Design review of an antibody Fv against an actinomycete acyl carrier protein

Target, acyl carrier protein from Actinomycetes: MTASLVDKDELRKVIATTLDIDVDEVTDDAHFVQDLEVDSLMALEIAVTLEKRFQVKIDDTEMAGITSLTSTYELLCGLLAERAGR

Starting heavy-chain and light-chain variable domains: VH: EVQLVESGGGLVQPKGSLKLSCAASGFTSTDRSSNWVRQAPGKGLEWVARIRRFRGRLVTYYADSVKDRFTISRDDSQSMLYLQMNNLKTEDTAMYYCVRKNFAYWGQGTSVTVSS VL: DIQMTQSPASLSASVGETVTITCRASGNIGNFLAWFQQKQGKSPQLLVYNANTLADGVPSRFSGSGSGTQYSLKINSLQPEDFGSYYCQHNLSDRYTFGGGTKLEIK

The two are predicted to dock like this:
């Protein structure tokens, strides 16, 4: 259900473009802060880009889940599943 | 094996200059940012300077204590990081560490003593 | 700039005890916080990043916690190799700041 709404490879490209890095650097479990050196401004840019692209709201609590491609994918799947179930 | 080796430390008089070098080897990817951190004898850690690649350009940042006296630079073709230190003061006396990969890798340090 | 206030400055404990070191930021740092260990005569080593994530190879008796402006490092069941100095650091943006450090000594 949610898997058809989020393409992990599309998400990888969105994150890589937002961070201005090569797509192959955004591995599934690379940590955004530690491994990709994402700071607070870049983290906010990712969240805003995802809100716009996927038509979701990401609150401060959910921002903590934007730490890797995998955790971001799981967050988006959860948010979209909630929207679809309503 | 990943290594960071600092060099260029020593004894220097106040108002003198010194250039530190850091040779990196064994890293498999291009470094995003590099840092210098220092530690005065018996004291805590103090971040000194950062150089990062941001949107196609190298951007530098400095602690207020060293701004306008120190210059960080790097040569990616030789995997080198540098710290040019001018107008040295006795309070610059410290062990200087080369730091990479968001503080995951530290060199062993090079000692700088500023004394008359 | 955001300043980091670390406490206590020194701490004596016995092997097997549990200790907690705290770090307070002068503004919200959004979990952009790391912890470092420095053993006598050695370079610092990364222990925790992003407030609560253990670096590779760090024993599970270490844990980081906190949010906003208040953060803690907890060391359960101290081992002889854990004595040394500990530092917090924010990496919120372009410039970084270390806490003043905590020296952990054997009682």
């Amino acid at each position: 259900m949610t898997a058809s709404l989020v393409d992990k490879d599309e998400l990888r490209k969105v994150i890589a473009t937002t961070l201005d890095i090569d797509v192959d650097e955004v591995t599934d479990d690379a940590h955004f802060v530690q491994d990709l050196e994402v700071d607070s401004l870049m983290a906010l840019e990712i969240a805003v880009t995802l809100e716009k692209r996927f038509q979701v709201k990401i609150d401060d609590t959910e921002m903590a889940g934007i730490t890797s491609l995998t955790s971001t994918y799981e967050l988006l799947c959860g948010l979209l599943a909630e929207r679809a179930g309503r | 094996e990943v290594q960071l080796v600092e060099s260029g430390g020593g004894l220097v008089q106040p108002k003198g200059s010194l250039k530190l070098s850091c040779a990196a080897s064994g890293f498999t990817s291009t470094d995003r940012s590099s840092n210098w951190v220092r530690q005065a004898p018996g004291k805590g850690l103090e971040w000194v300077a950062r150089i990062r690649r941001f949107r196609g350009r190298l951007v530098t940042y400095y602690a207020d204590s060293v701004k306008d006296r120190f210059t960080i630079s790097r040569d990616d073709s030789q995997s080198m990081l540098y710290l040019q230190m001018n107008n040295l003061k006795t309070e610059d006396t410290a062990m200087y560490y080369c730091v990479r990969k968001n503080f995951a890798y530290w060199g062993q340090g090079t000692s700088v003593t500023v004394s008359s | 700039d955001i300043q980091m206030t670390q406490s206590p400055a020194s701490l004596s404990a016995s092997v097997g005890e549990t200790v907690t070191i705290t770090c307070r930021a002068s503004g919200n740092i959004g979990n952009f916080l790391a912890w470092f260990q420095q053993k006598q005569g050695k370079s610092p080593q990364l222990l925790v990043y992003n407030a609560n994530t253990l670096a590779d190879g760090v024993p599970s008796r270490f844990s980081g916690s906190g949010s906003g402006t208040q953060y803690s490092l907890k060391i359960n069941s101290l081992q002889p190799e854990d004595f040394g100095s500990y530092y917090c650091q924010h990496n919120l943006s372009d410039r970084y700041t270390f806490g003043g450090g905590t020296k952990l000594e054997i009682k």

Residues are numbered sequentially along each chain. The site centered on target H31 to E45, where the acidic loop residues E37 and D39 lie between helical stretches. At the start, the heavy chain met target E25, E37, D39 and E45 largely through arginines and hydrogen bonds, while the light chain lay against target H31, V33, Q34 and S40. All structures and outcomes here came from computational prediction, and none was measured.

With heavy-chain S33T, the target was predicted to be bound far worse than by the starting design, which served as the current lead. This CDR-H1 serine had hydrogen-bonded to target E37 through both backbone and side chain. The mutant could not be placed reliably. Threonine keeps the hydroxyl, so its extra methyl may have been awkward in this particular arrangement.

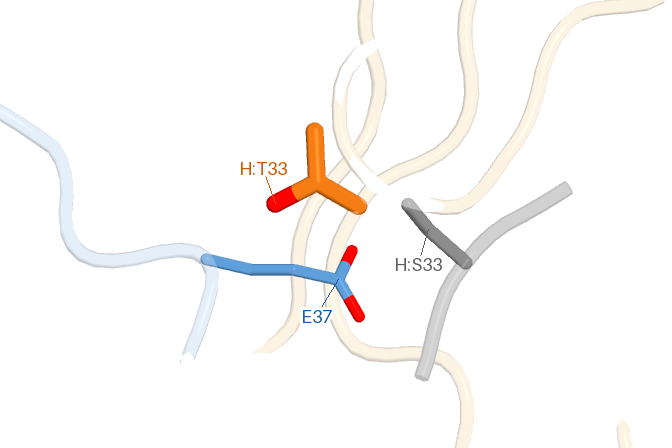
Heavy-chain S33T beside target E37, with the old side chain gray, the new one orange and the target blue. The close-ups each come from a single predicted structure, whose polar contacts are dashed; the text counts only contacts that most of the models share.

For heavy-chain R32T, the predicted call was reduced binding. The CDR-H1 arginine had formed a salt bridge with target E25 and rested against L36 and E37. No dependable binding arrangement emerged, plausibly because threonine has neither the charge nor the reach.

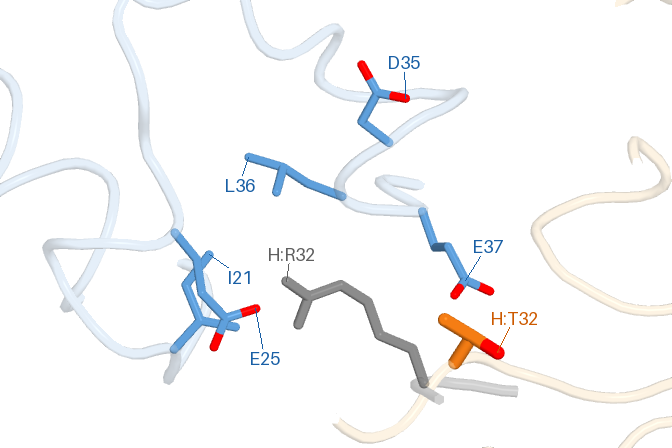
Heavy-chain R32T with target I21, E25, D35, L36 and E37.

Binding of heavy-chain S33D + R52N + light-chain N50K was predicted to be far weaker than the current lead's. The changes put an acid where serine had bonded to target E37, removed a CDR-H2 salt bridge to target D39, and lengthened the CDR-L2 residue lying against target H31. The mutant's position was unresolved. Repulsion from E37 was a reasonable suspect, though no change was tested alone.

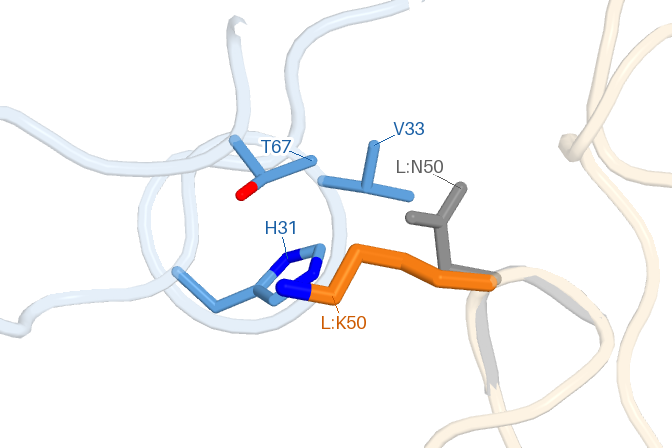
Light-chain N50K laid onto the earlier pose, with target H31, V33 and T67.

Heavy-chain R55I + light-chain F32M made the modelled binder far less sticky toward the target. The CDR-H2 arginine had paired with target E45, and the CDR-L1 ring had covered target V33, D39 and S40. Isoleucine cannot pair with an acid and methionine lacks a flat face, so either loss could explain why no convincing complex appeared.

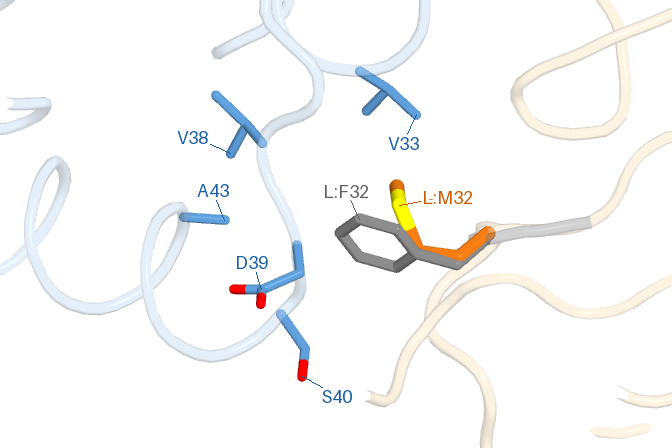
Light-chain F32M laid onto the earlier pose, with target V33, V38, D39, S40 and A43.

Following light-chain L92I, the target was expected to be bound worse than by the current lead. This CDR-L3 leucine had touched target S40 and hydrogen-bonded to it through the backbone. The mutant's placement was uncertain. Branching nearer the backbone may have disturbed the local fit, but the contacts did not establish that.

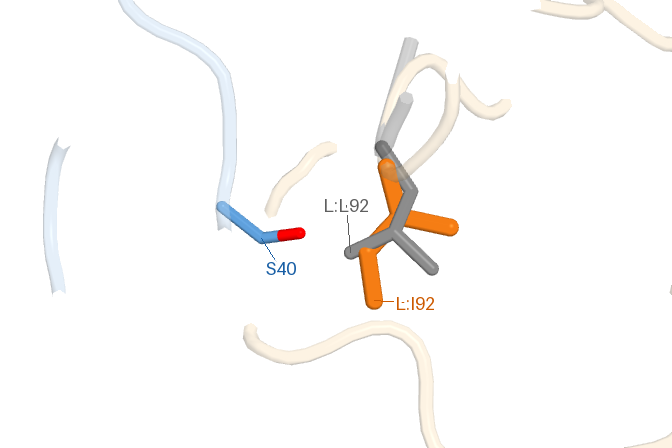
Light-chain L92I beside target S40.

The prediction for heavy-chain R55H + light-chain F32Y + L92P was essentially unchanged binding. Histidine still reached target E45, now by a hydrogen bond and packing. Tyrosine kept target D39 and S40 but lost V33, and proline gave up the bonds to S40. Elsewhere, heavy-chain R50 gained a salt bridge to target D39 and heavy-chain F54 met target L41, while heavy-chain R32 and N102 lost some packing. Gains and losses seemingly balanced, and the current lead stayed.

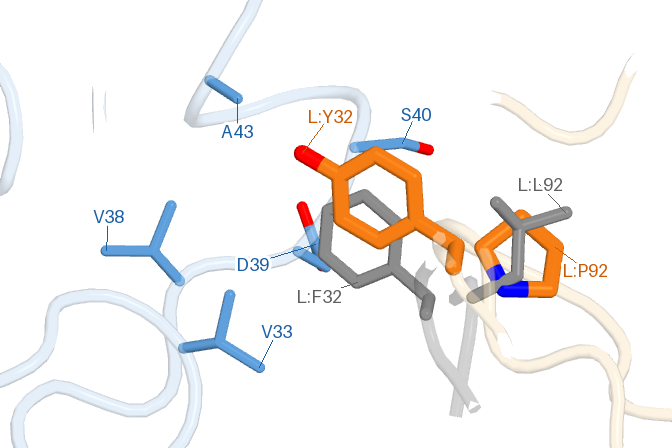
Light-chain F32Y + L92P with target V33, V38, D39, S40 and A43.

Heavy-chain R52M + R55H + light-chain Y49T had weaker predicted binding than the current lead. Methionine gave up the salt bridge to target D39, histidine again bonded to target E45, and threonine at the light-chain framework position kept target Q34 but lost H31. The binder shifted, with heavy-chain R32 leaving target E25 for L19 and M42. Since R55H had been tolerated in another combination, the other changes were likelier causes.

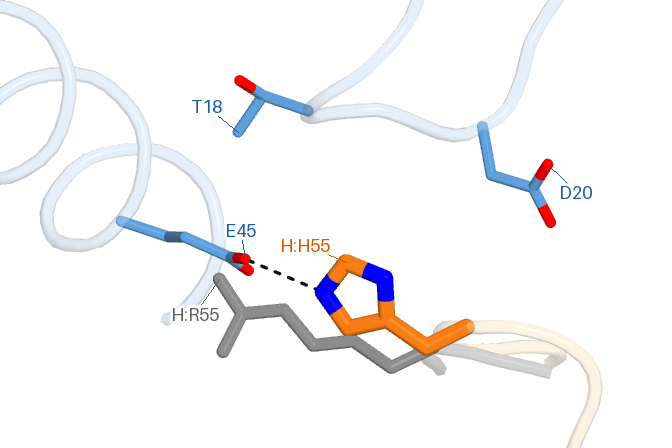
Heavy-chain R55H with target T18, D20 and E45, the old binder laid onto the new pose.

Heavy-chain R50K + A104S left the binder far less sticky in the prediction. The CDR-H2 arginine had only grazed target E37, and the CDR-H3 alanine target Q34, yet the mutant found no trustworthy position. Such faint contacts did not explain the drop. Either residue may have helped to shape the antibody's loops.

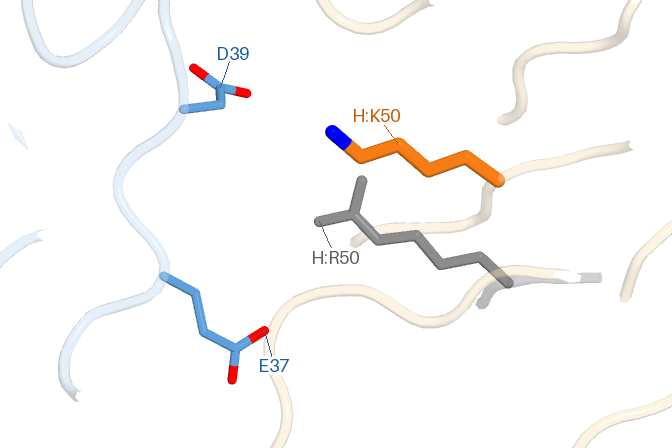
Heavy-chain R50K with target E37 and D39.

After heavy-chain R55I + light-chain Y49E + N50G, the target was predicted to be held far less well than by the current lead. The changes removed the partner of target E45 and replaced the side chains lying over target H31 and Q34 with an acid and a glycine. No credible complex resulted. Both R55I mutants had fared badly, consistent with E45 needing a polar partner, though neither isolated that change.

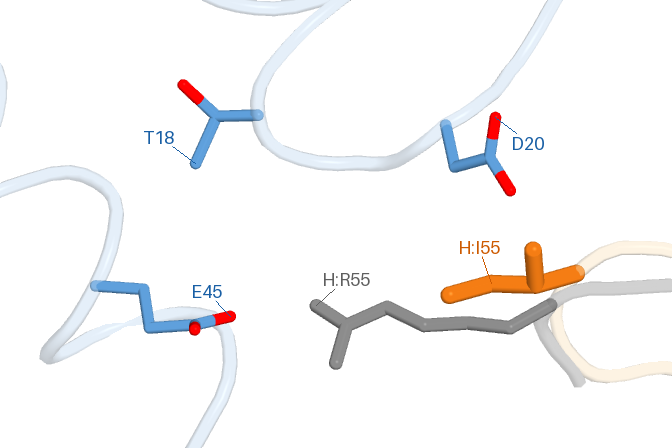
Heavy-chain R55I laid onto the earlier pose, with target T18, D20 and E45.

For heavy-chain R32K + light-chain Y49R + N91D, the computed verdict was greatly reduced binding. Lysine kept the charge that had paired with target E25 but lacked arginine's broad hydrogen-bonding tip. The ring over target H31 and Q34 was gone, and CDR-L3 gained an acid where it had brushed target V33. With the complex poorly defined, these effects could not be separated.

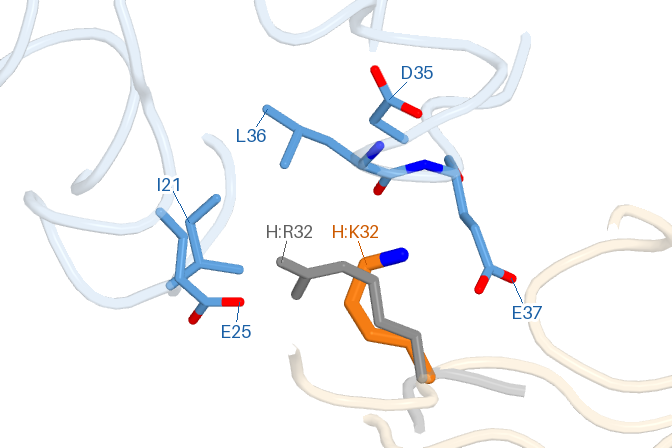
Heavy-chain R32K laid onto the earlier pose, with target I21, E25, D35, L36 and E37.

Predicted binding of heavy-chain R32G was far weaker than the current lead's, and its placement was unreliable. Glycine removed the side chain that had reached target E25, L36 and E37, and may also have loosened CDR-H1. Together with R32T, this suggested that the position needed arginine's length, its charge or both.

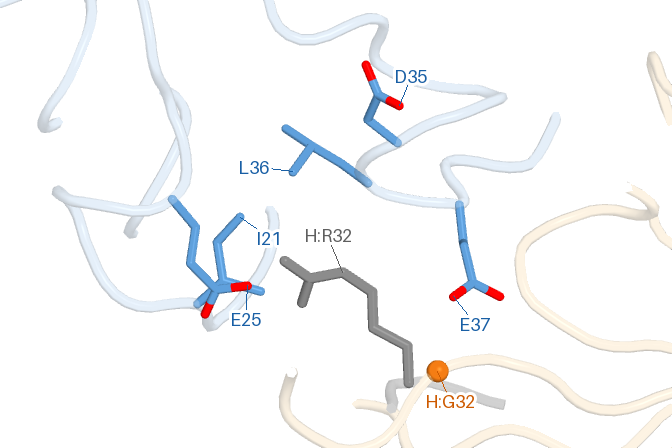
Heavy-chain R32G with target I21, E25, D35, L36 and E37.

Heavy-chain R52I + light-chain G30L + L92F made the modelled binder stickier, and this mutant became the current lead. In CDR-L1, leucine reached target D60 where glycine had made no lasting contact. Phenylalanine lay against target S40 without the former backbone bonds. Isoleucine only skimmed target D39 and M42, but heavy-chain R50 took over the D39 salt bridge, a handover not seen in the R52M mutant.

Meanwhile, heavy-chain R32 left target E25 and L36, met M42 and bonded to E37 through its backbone, while heavy-chain S33 lost its side-chain bond to E37. Added hydrophobic surface with D39 still paired may explain the gain, but no single change could be credited.

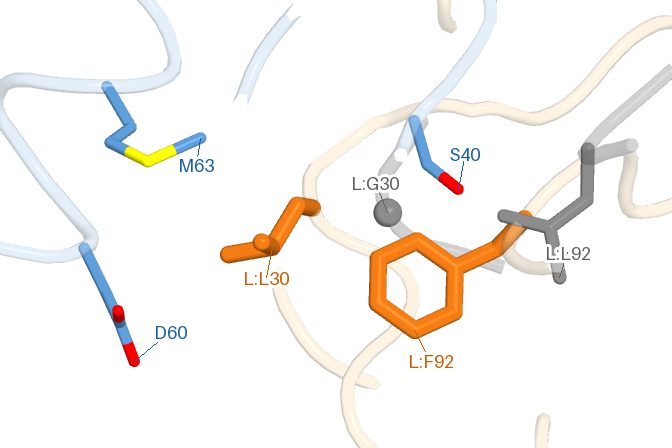
Light-chain L92F + G30L with target S40, D60 and M63.

With heavy-chain R55K, the target was expected to be bound about as well as by the current lead, which was kept. Lysine preserved the salt bridge to target E45 and packing against D20, but lost hydrogen bonds to the T18 backbone and to D20. Those bonds apparently mattered little while E45 had a partner.

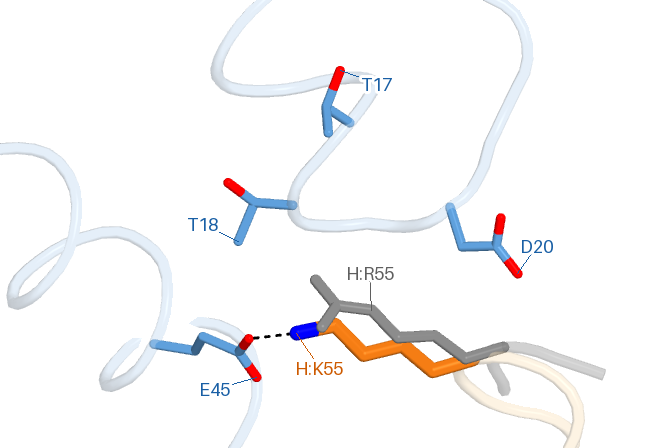
Heavy-chain R55K with target T17, T18, D20 and E45.

For light-chain F32W, the predicted call was enhanced binding, and the change was carried forward. Phenylalanine in the current lead had covered target D39, S40 and A43. Tryptophan kept these and extended to V33 and V38, while light-chain Y49 also met target V33. The broader ring probably buried more of this partly nonpolar patch.

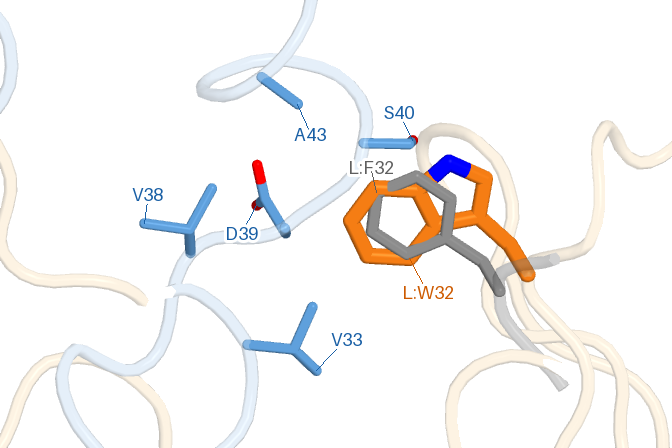
Light-chain F32W with target V33, V38, D39, S40 and A43.

Heavy-chain D31T + N102S had stronger predicted binding than the current lead and replaced it. The CDR-H1 aspartate had sat close to the like charge of target E37, whereas threonine hydrogen-bonded to it. In CDR-H3, serine kept asparagine's bonds to the target V33 backbone and to Q34 but lost its packing against E37. Turning repulsion into a hydrogen bond was the likelier benefit, although the changes were only tested together.

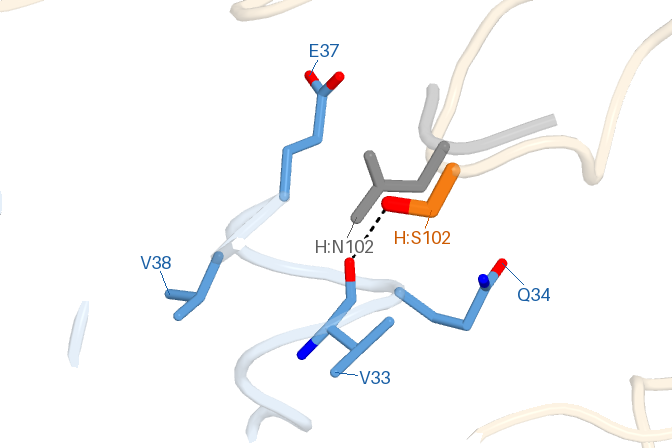
Heavy-chain N102S with target V33, Q34, E37 and V38.

Light-chain N91Q left the modelled binder about as sticky as before and was not kept. Both amides made only glancing contact with target S40, so the extra length seemed to offer nothing.

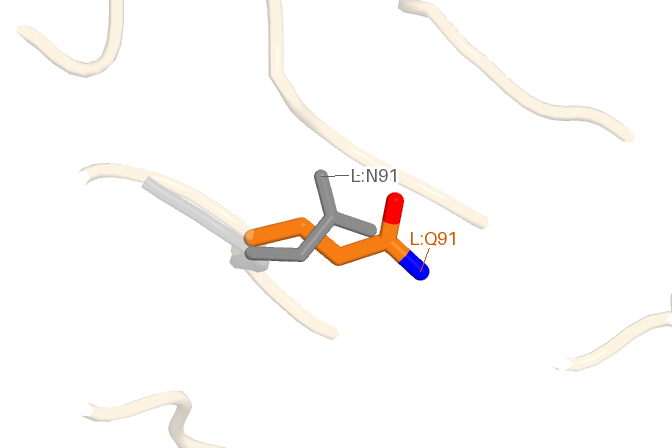
Light-chain N91Q, with no target residue close enough to be drawn.

When heavy-chain S33T was made in the current lead, the target was predicted to be bound about equally well, and serine stayed. Threonine kept the backbone bond to target E37 and added a side-chain bond, while heavy-chain R55 lost its packing against target D20. The same change had been very costly in the starting design. The altered contacts around E37 may have made it tolerable, a reminder that a substitution's effect depends on its surroundings.

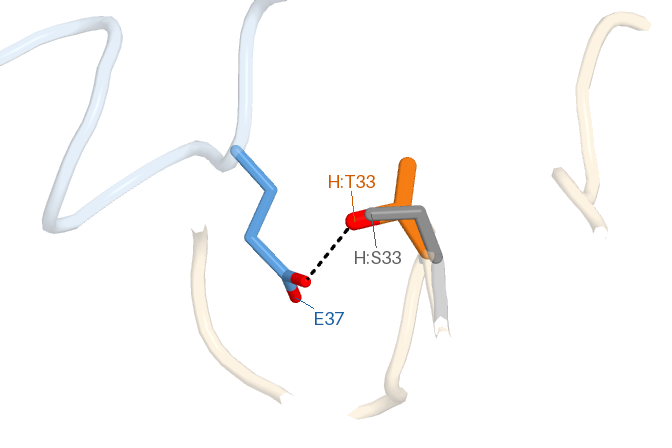
Heavy-chain S33T beside target E37.

The best design carried heavy-chain D31T + R52I + N102S and light-chain G30L + F32W + L92F. Its predicted binding was far better than the start's, and its interface was modelled with confidence.

Final sequences: VH: EVQLVESGGGLVQPKGSLKLSCAASGFTSTTRSSNWVRQAPGKGLEWVARIIRFRGRLVTYYADSVKDRFTISRDDSQSMLYLQMNNLKTEDTAMYYCVRKSFAYWGQGTSVTVSS VL: DIQMTQSPASLSASVGETVTITCRASGNILNWLAWFQQKQGKSPQLLVYNANTLADGVPSRFSGSGSGTQYSLKINSLQPEDFGSYYCQHNFSDRYTFGGGTKLEIK

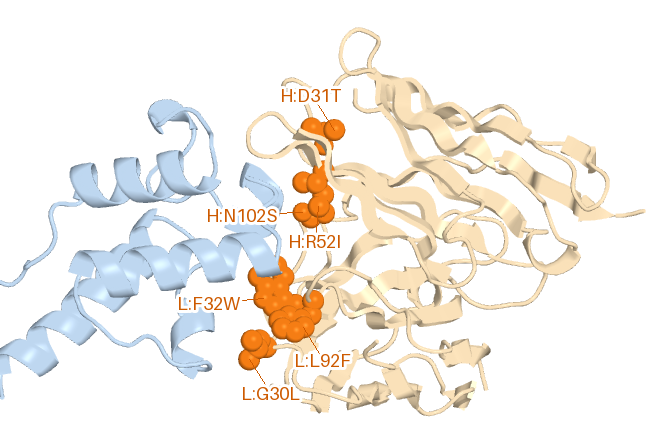
The whole final complex, with the target pale blue, the binder pale orange and side chains that differ from the start as orange spheres.

Overall, the predictions favored a heavy chain that answered the target's acids with positive charges and hydrogen bonds. Target E37 was held by heavy-chain T31, R32 and S33, with R32 also reaching target M42 and the L19 and L36 backbone. Target D39 paired with heavy-chain R50, which appeared to free heavy-chain position 52 for isoleucine. Target E45 was served by arginine or lysine at heavy-chain position 55, or by histidine in one combination. Heavy-chain K101 and S102 supplied hydrogen bonds along target V33 and Q34.

On the light chain, the predictions favored large aromatic or hydrophobic side chains. The clearest case was W32, over target V33, D39, S40 and A43. Light-chain Y49 against target H31, V33 and Q34, F92 against target S40 and L30 against target D60 completed the surface, though their benefits were never isolated. The predictions argued against shortening heavy-chain R32 and against light-chain L92I. From combined changes alone, they also cautioned against acids near target E37, leaving target D39 or E45 without a polar partner, replacing heavy-chain R50, and removing the rings at light-chain positions 32 and 49.